The N-terminal domain of the thiol:disulfide interchange protein DsbD from a Xanthomonadales bacterium posed a problem of mixed chemistry. The site lay mostly on β-strands, where greasy side chains sat among charged ones, so a binder had to cover the former while accommodating the latter.

Target sequence: MTLYRTLITVLAALLAVSCARAEQPTLQFGQPQMQTTQALGGDEPLPEDEAFKVEALAMDTSHLLVRFTMPEGYYLYRDRTQFSLDPAKDTQISPEWPAAVAHHDEHFGPVAVYYGEIDVPLALAEASAEGENVLEVKLQGCKEDSVCYPPMRRRIAF

Starting nanobody (VHH): EVQLVESGGRLVRTGGSLRLSCAASGYTISLSVMGWFRQAPGKEREVVAAISSNGGYKWYADSVKGRFTISRDNAKNTVYLQMNSLKPEDTAVYYCARMRLSSAVTLGLNRVDYWGQGTQVTVSS

Structure prediction before any mutation:
């Protein structure tokens, strides 16, 4: 009981700090003037974090699984998506890309793209996945027949 | 409520084969990364195998590569672990799990959302 109460107190303090951080300018679900909650018929481009969701899971010290999720009408460029580790920036990362769809758009011409949900296994050279590592994902994608997003960056601790 | 129920654990001899099943209820597994874990007496629980939500990626711990196969049957909402060439060191309680992925904006400290109750596998000489 005492050990669990001590852990709960520490976790509650961490959650309170997270809540304070969530109210700072970094991140808060539901940003000011966000129109995604107003159900405007779905023609307006989504915020980038809703248009291109990135998640990861470490399977072991040298293998990650990265998931990209795009709502209907959004696509991700295969060849404009890159992975790196922080602080182990020299680690070689070998993505195993699933089969892509050939596409032609006005921004880059012929491209290889992904729709919906895809899983991308990553193999890490030299087993650097232990400890506090951050996967950095640089990506780019578009809303079909609408707007292409500028290059985006996601950082995922694992 | 989400439930994962493992079945198929039993006593088998060294070199034998066994198939474990994990039936899910309360959600559809086709949207989840699923895993099998095991815990031998006096040891920490370890991940044995995992399968991506579309089944296109399967991962295995080195200790079981080439002997174990993970699979899924979305029509039955079930994940399987086929275990071949069993060794005494495979003796453990085996658990099915729904695995959690970390998002770009939230740190995921827990690799597992839900655990099954476990099923005992015993491999005798």
């Amino acid at each position: 009981m005492t050990l669990y109460r001590t852990l709960i107190t520490v976790l509650a303090a961490l959650l309170a700090v997270s809540c304070a951080r969530a109210e700072q300018p970094t991140l808060q679900f539901g940003q000011p003037q966000m129109q995604t909650t107003q159900a405007l018929g779905g023609d307006e481009p989504l915020p980038e974090d809703e248009a291109f969701k990135v998640e990861a899971l470490a399977m072991d010290t040298s293998h990650l699984l990265v998931r990209f999720t795009m709502p209907e009408g959004y696509y991700l460029y295969r060849d404009r998506t890159q992975f790196s580790l922080d602080p182990a920036k020299d680690t070689q990362i070998s993505p195993e890309w699933p089969a892509a769809v050939a596409h032609h758009d006005e921004h880059f011409g012929p491209v290889a793209v992904y729709y919906g949900e895809i899983d991308v296994p990553l193999a890490l050279a030299e087993a650097s996945a232990e400890g506090e590592n951050v996967l950095e994902v640089k990506l780019q994608g578009c809303k079909e027949d609408s707007v292409c997003y500028p290059p985006m960056r996601r950082r995922i601790a694992f | 409520e989400v439930q994962l129920v493992e079945s198929g654990g039993r006593l088998v001899r060294t070199g034998g084969s066994l198939r474990l099943s994990c039936a899910a209820s309360g959600y559809t597994i086709s949207l989840s990364v699923m895993g099998w874990f095991r815990q031998a007496p006096g040891k920490e629980r370890e991940v044995v195998a995992a399968i991506s939500s579309n089944g296109g990626y399967k991962w295995y711990a080195d200790s079981v590569k080439g002997r174990f196969t993970i699979s899924r049957d979305n029509a039955k909402n079930t994940v399987y672990l086929q275990m071949n060439s069993l060794k005494p060191e495979d003796t453990a309680v085996y658990y099915c799990a729904r695995m959690r992925l970390s998002s770009a904006v939230t740190l995921g400290l827990n690799r597992v959302d839900y655990w099954g109750q476990g099923t005992q596998v015993t491999v005798s000489s």

All structures were models, and every effect on binding was computed from them rather than measured. Each variant was compared with its parent, the best design up to that point. Numbering ran sequentially along each chain and followed no antibody scheme.

L101G/S103G, in CDR3, made predicted binding much weaker. The binder's Leu101 had rested against target Glu55, Ala56, Leu57 and Arg67, while its Ser103 only grazed the surface. The variant could not be placed reliably. Lost packing and a floppier loop were both plausible causes, but the two edits could not be separated.

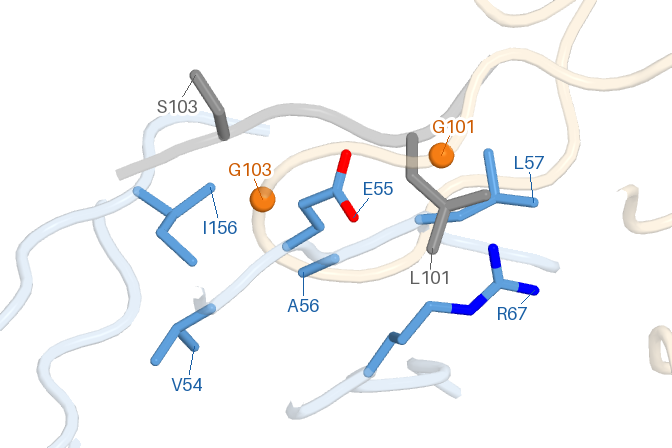
L101G/S103G overlaid on the parent's pose near target Glu55, Ala56, Leu57 and Arg67, with old side chains in gray, new in orange and target residues in blue. The close-ups each come from a single predicted structure, whose polar contacts are dashed; a bond that most other predictions lack is treated as absent in the text.

W59I/A104Y also sharply reduced predicted binding. In CDR2, Trp59 had covered target Met59 and Asp60 and hydrogen-bonded to the latter, whereas CDR3's Ala104 had lightly touched target Arg155 and Ile156. No dependable pose emerged, and the fault could have lain with the missing indole, the bulky new tyrosine or both.

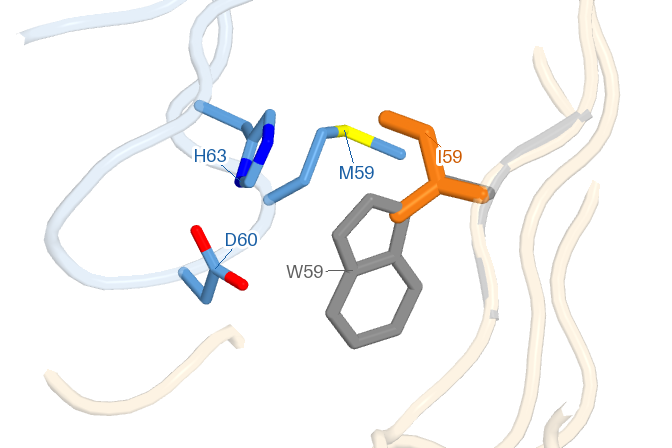
The W59I edit overlaid on the parent's pose beside target Met59, Asp60 and His63.

L101A weakened predicted binding, and again the binding geometry was uncertain. Alanine's methyl group probably could not fill the space that leucine had occupied against target Leu57 and its neighbours, suggesting that the larger side chain mattered in its own right.

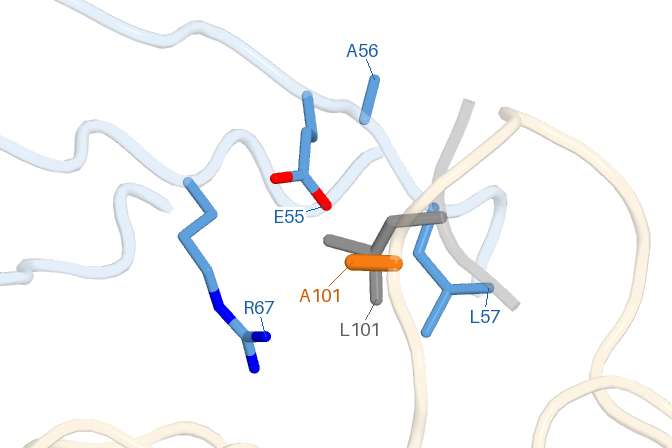
L101A beside target Glu55, Ala56, Leu57 and Arg67.

L107V improved predicted binding and was carried forward. Leu107 in CDR3 had made no consistent contact, and valine only brushed target Phe158. Elsewhere, binder Asn110 gained a backbone-to-backbone hydrogen bond with target Ala58 and binder Val33 met target Leu57, although binder Ser52 left target Asp119. The shorter, β-branched residue may have helped indirectly, by settling the loop against the strand.

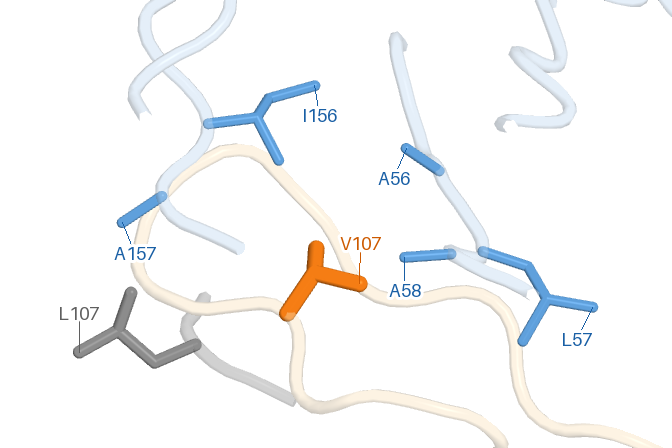
L107V, with the old binder overlaid on the new pose, near target Ala56, Leu57, Ala58, Ile156 and Ala157.

W59I on its own was expected to hurt badly. In this parent, Trp59 lay across target Met59, Asp60 and His63, and with isoleucine the model found no convincing placement. Replacing the indole was therefore damaging without any edit at binder position 104, perhaps because a compact aliphatic group could not span that patch.

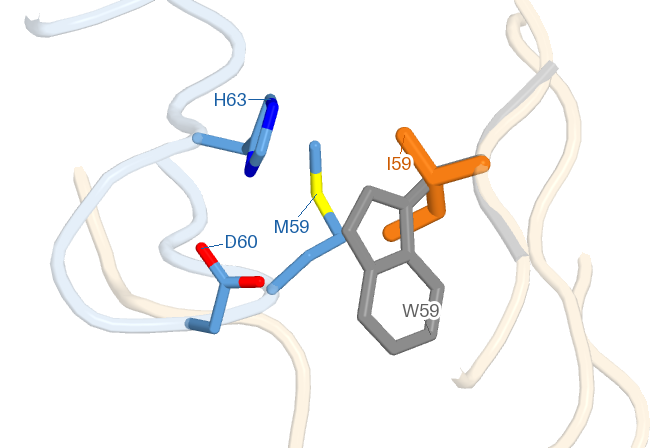
W59I superimposed on the parent's pose, with target Met59, Asp60 and His63.

S102D/G108Y left predicted binding essentially unchanged and was not kept. CDR3 residue 102 bonded to target Ala56 through backbone atoms, which aspartate supplied just as serine had. Binder Tyr108, like the glycine before it, only skimmed target Ala58. Packing of binder Val33 on target Leu65 and of binder Trp59 on target Asp60 disappeared at no evident net cost.

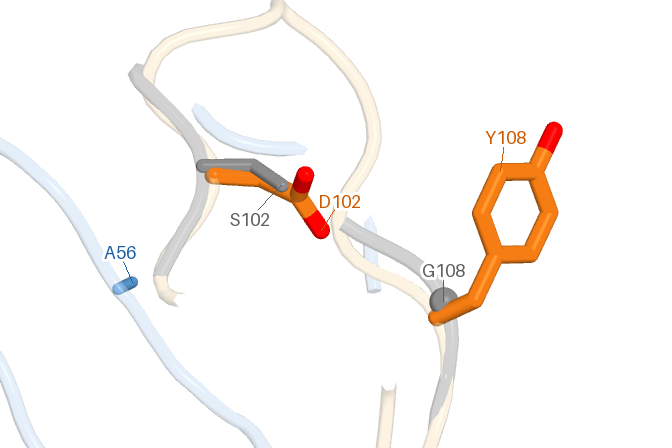
S102D/G108Y with target Ala56.

With R111M, predicted binding was far weaker. Arg111 in CDR3 had made only marginal contact with target Leu57 in the parent, yet the methionine variant had no reliable pose. So slight a contact did not explain the size of the loss.

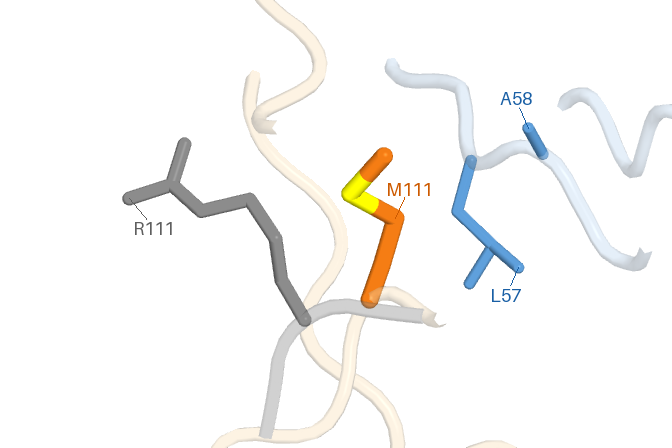
R111M near target Leu57 and Ala58.

S32V made no appreciable difference to predicted binding, so the parent stayed. Serine and valine at this CDR1 position both just reached target Arg67, and valine offered nothing to complement its charge. Binder Val33 lost its packing against target Leu65.

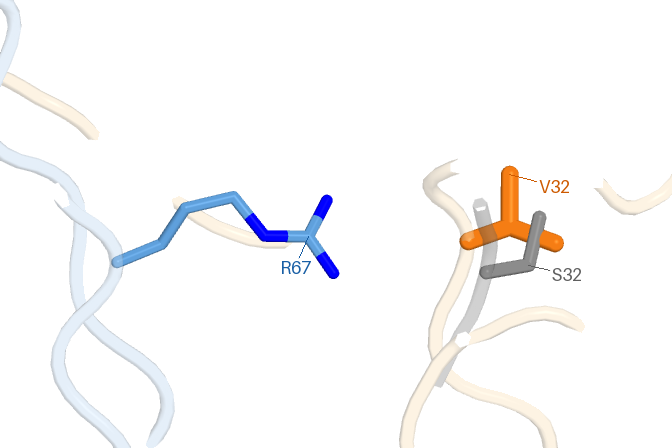
S32V next to target Arg67.

Y57N reduced predicted binding. The CDR2 tyrosine had lain against target Leu65 and Pro121, and the smaller, polar asparagine retained only the proline. Binder Val33 also parted from target Leu57, and binder Asn110 lost its backbone bond to target Ala58. The nonpolar patch appeared to prefer the cover of a ring.

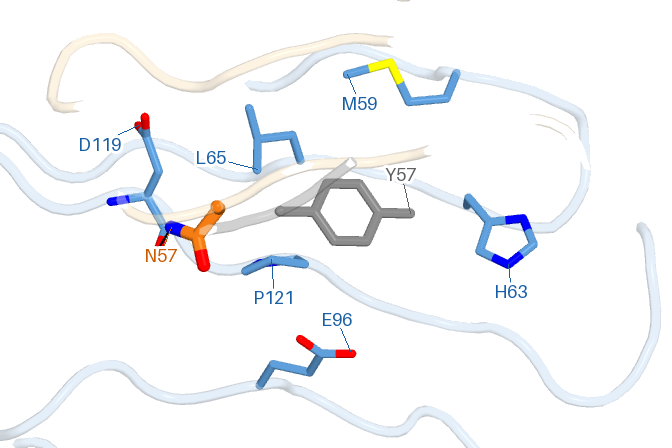
Y57N among target Met59, His63, Leu65, Asp119 and Pro121.

S32D strengthened predicted binding and joined L107V in the parent. Where serine had scarcely met target Arg67, aspartate formed a salt bridge with it. This apparently outweighed losing binder Ser53's hydrogen bond to the same arginine and binder Val33's contact with target Leu57. Since valine had been neutral here, the negative charge was the likely source of the gain.

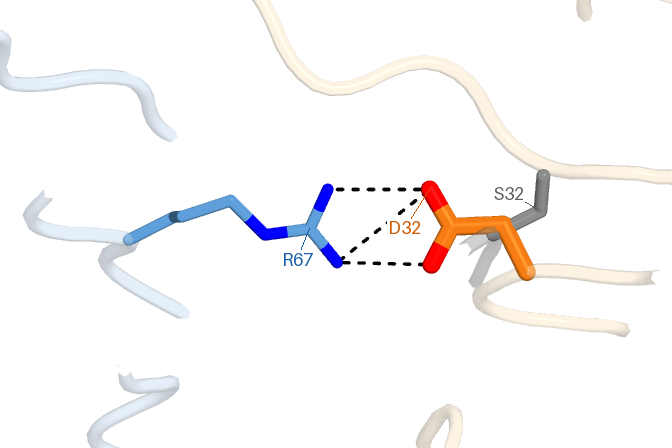
S32D next to target Arg67.

G108Q was expected to hurt. Glutamine, like glycine, made only glancing contact from CDR3 to target Ala58, and binder Val33 regained target Leu57. These contacts gave no reason for the decline, and bulk alone was a doubtful explanation because tyrosine had been tolerated here alongside S102D.

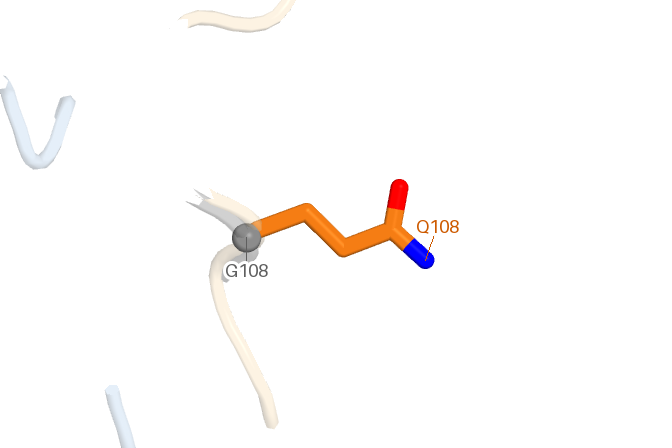
G108Q, with no target residue close enough to be drawn.

G56R greatly weakened predicted binding. Neither residue at this CDR2 position held a steady contact with the target, leaving the result unexplained at the interface. The loop may have needed a backbone conformation that glycine adopts more easily.

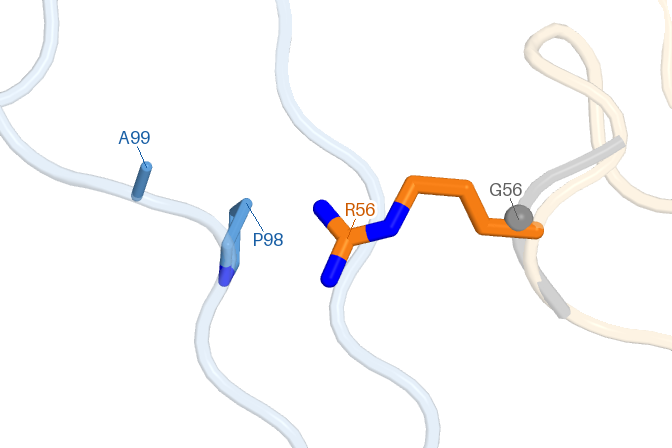
G56R with target Pro98 and Ala99.

Predicted binding fell steeply with Y57S. Serine gave up the ring's packing on both target Leu65 and Pro121 and merely grazed target Asp119. CDR3 changed too: its Val107, which in this parent packed against target Ile156 and made a backbone bond to target Ala157, lost both, and its Leu109 left target Asp60. A new hydrogen bond from binder Arg111 to the backbone of target Met59 did not compensate. As with asparagine, a small polar group seemed a poor substitute for the ring.

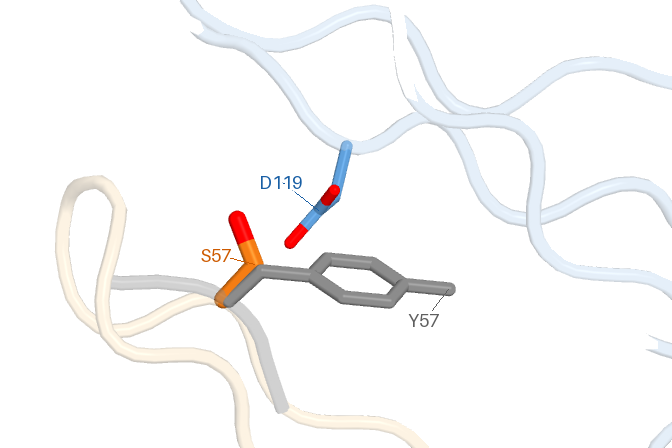
Y57S near target Asp119, with the old binder overlaid on the new pose.

W59F gave weaker predicted binding. Phenylalanine still covered target Met59, Asp60 and His63, but binder Val33 lost target Leu65 and binder Val107 lost target Ile156. An aromatic ring seemed to preserve the local fit as isoleucine had not, while the larger indole may have seated the whole binder better.

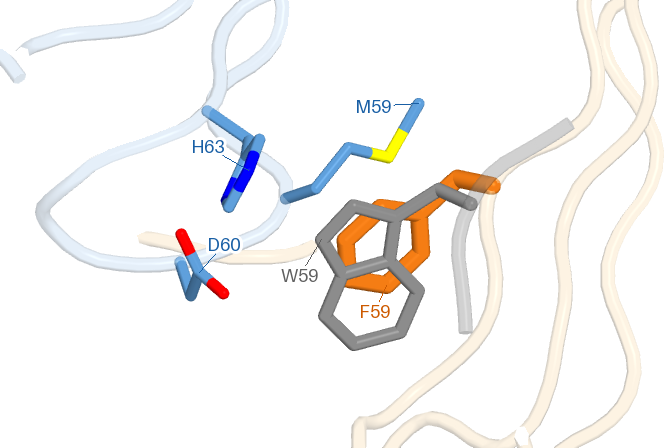
W59F against target Met59, Asp60 and His63.

L109I reduced predicted binding. Both isomers packed from CDR3 onto target Ala58 and Asp60, and binder Val33 picked up target Leu57, so the contacts did not account for the loss. Branching nearer the backbone may have suited the loop less well.

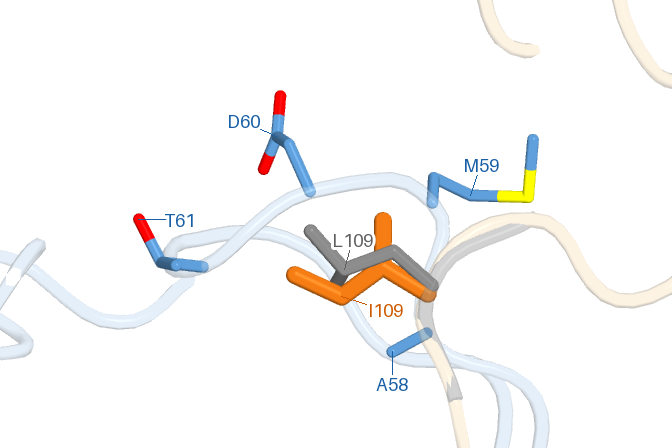
L109I beside target Ala58, Met59, Asp60 and Thr61.

Y57W/A104G was expected to help, and both edits were kept. Binder Trp57 retained tyrosine's contacts with target Leu65 and Pro121 and extended to target Met59. In CDR3, Ala104 had brushed target Ile156, and glycine lightly touched target Arg155 and Ala157 as well. Wider nonpolar coverage by the indole was a reasonable explanation, but neither edit was tested alone.

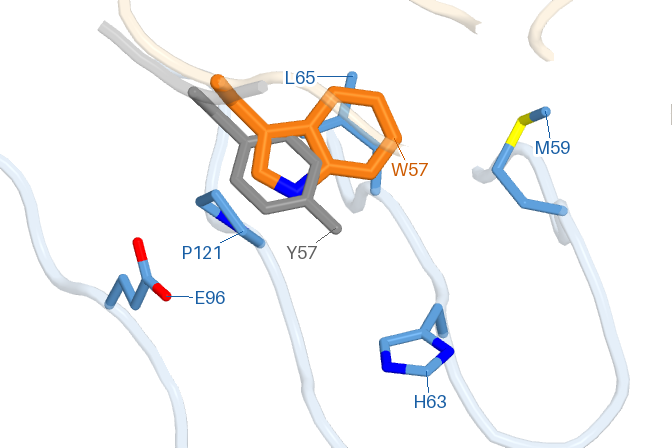
The Y57W edit among target Met59, His63, Leu65 and Pro121.

The best design overall carried S32D/Y57W/A104G/L107V. Its predicted binding was far stronger than that of the start, and its interface was modelled with confidence.

Final sequence: EVQLVESGGRLVRTGGSLRLSCAASGYTISLDVMGWFRQAPGKEREVVAAISSNGGWKWYADSVKGRFTISRDNAKNTVYLQMNSLKPEDTAVYYCARMRLSSGVTVGLNRVDYWGQGTQVTVSS

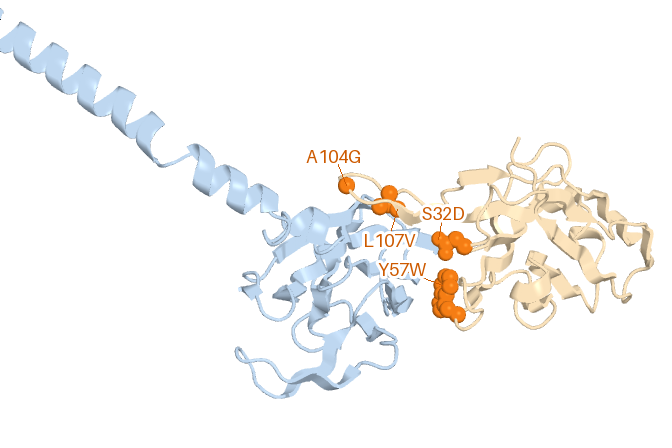
The whole final complex, with the target in pale blue, the binder in pale orange and side chains that differ from the start as orange spheres.

For this target, the predictions favored large aromatics in CDR2: tryptophan at binder position 59 over target Met59, Asp60 and His63, and a ring at binder position 57 over target Leu65 and Pro121, best as tryptophan paired with A104G. They also favored aspartate at binder position 32, opposite target Arg67. In CDR3 they preferred leucine at 101 and 109 and valine at 107, with the backbones of binder residues 102 and 110 bonded to target Ala56 and Ala58, respectively.

On the binder, the predictions argued against shrinking residues 57, 59 or 101, and against glutamine at 108 or isoleucine at 109. They also favored keeping its Gly56 and Arg111, where the replacements tried were costly despite little direct contact with the target.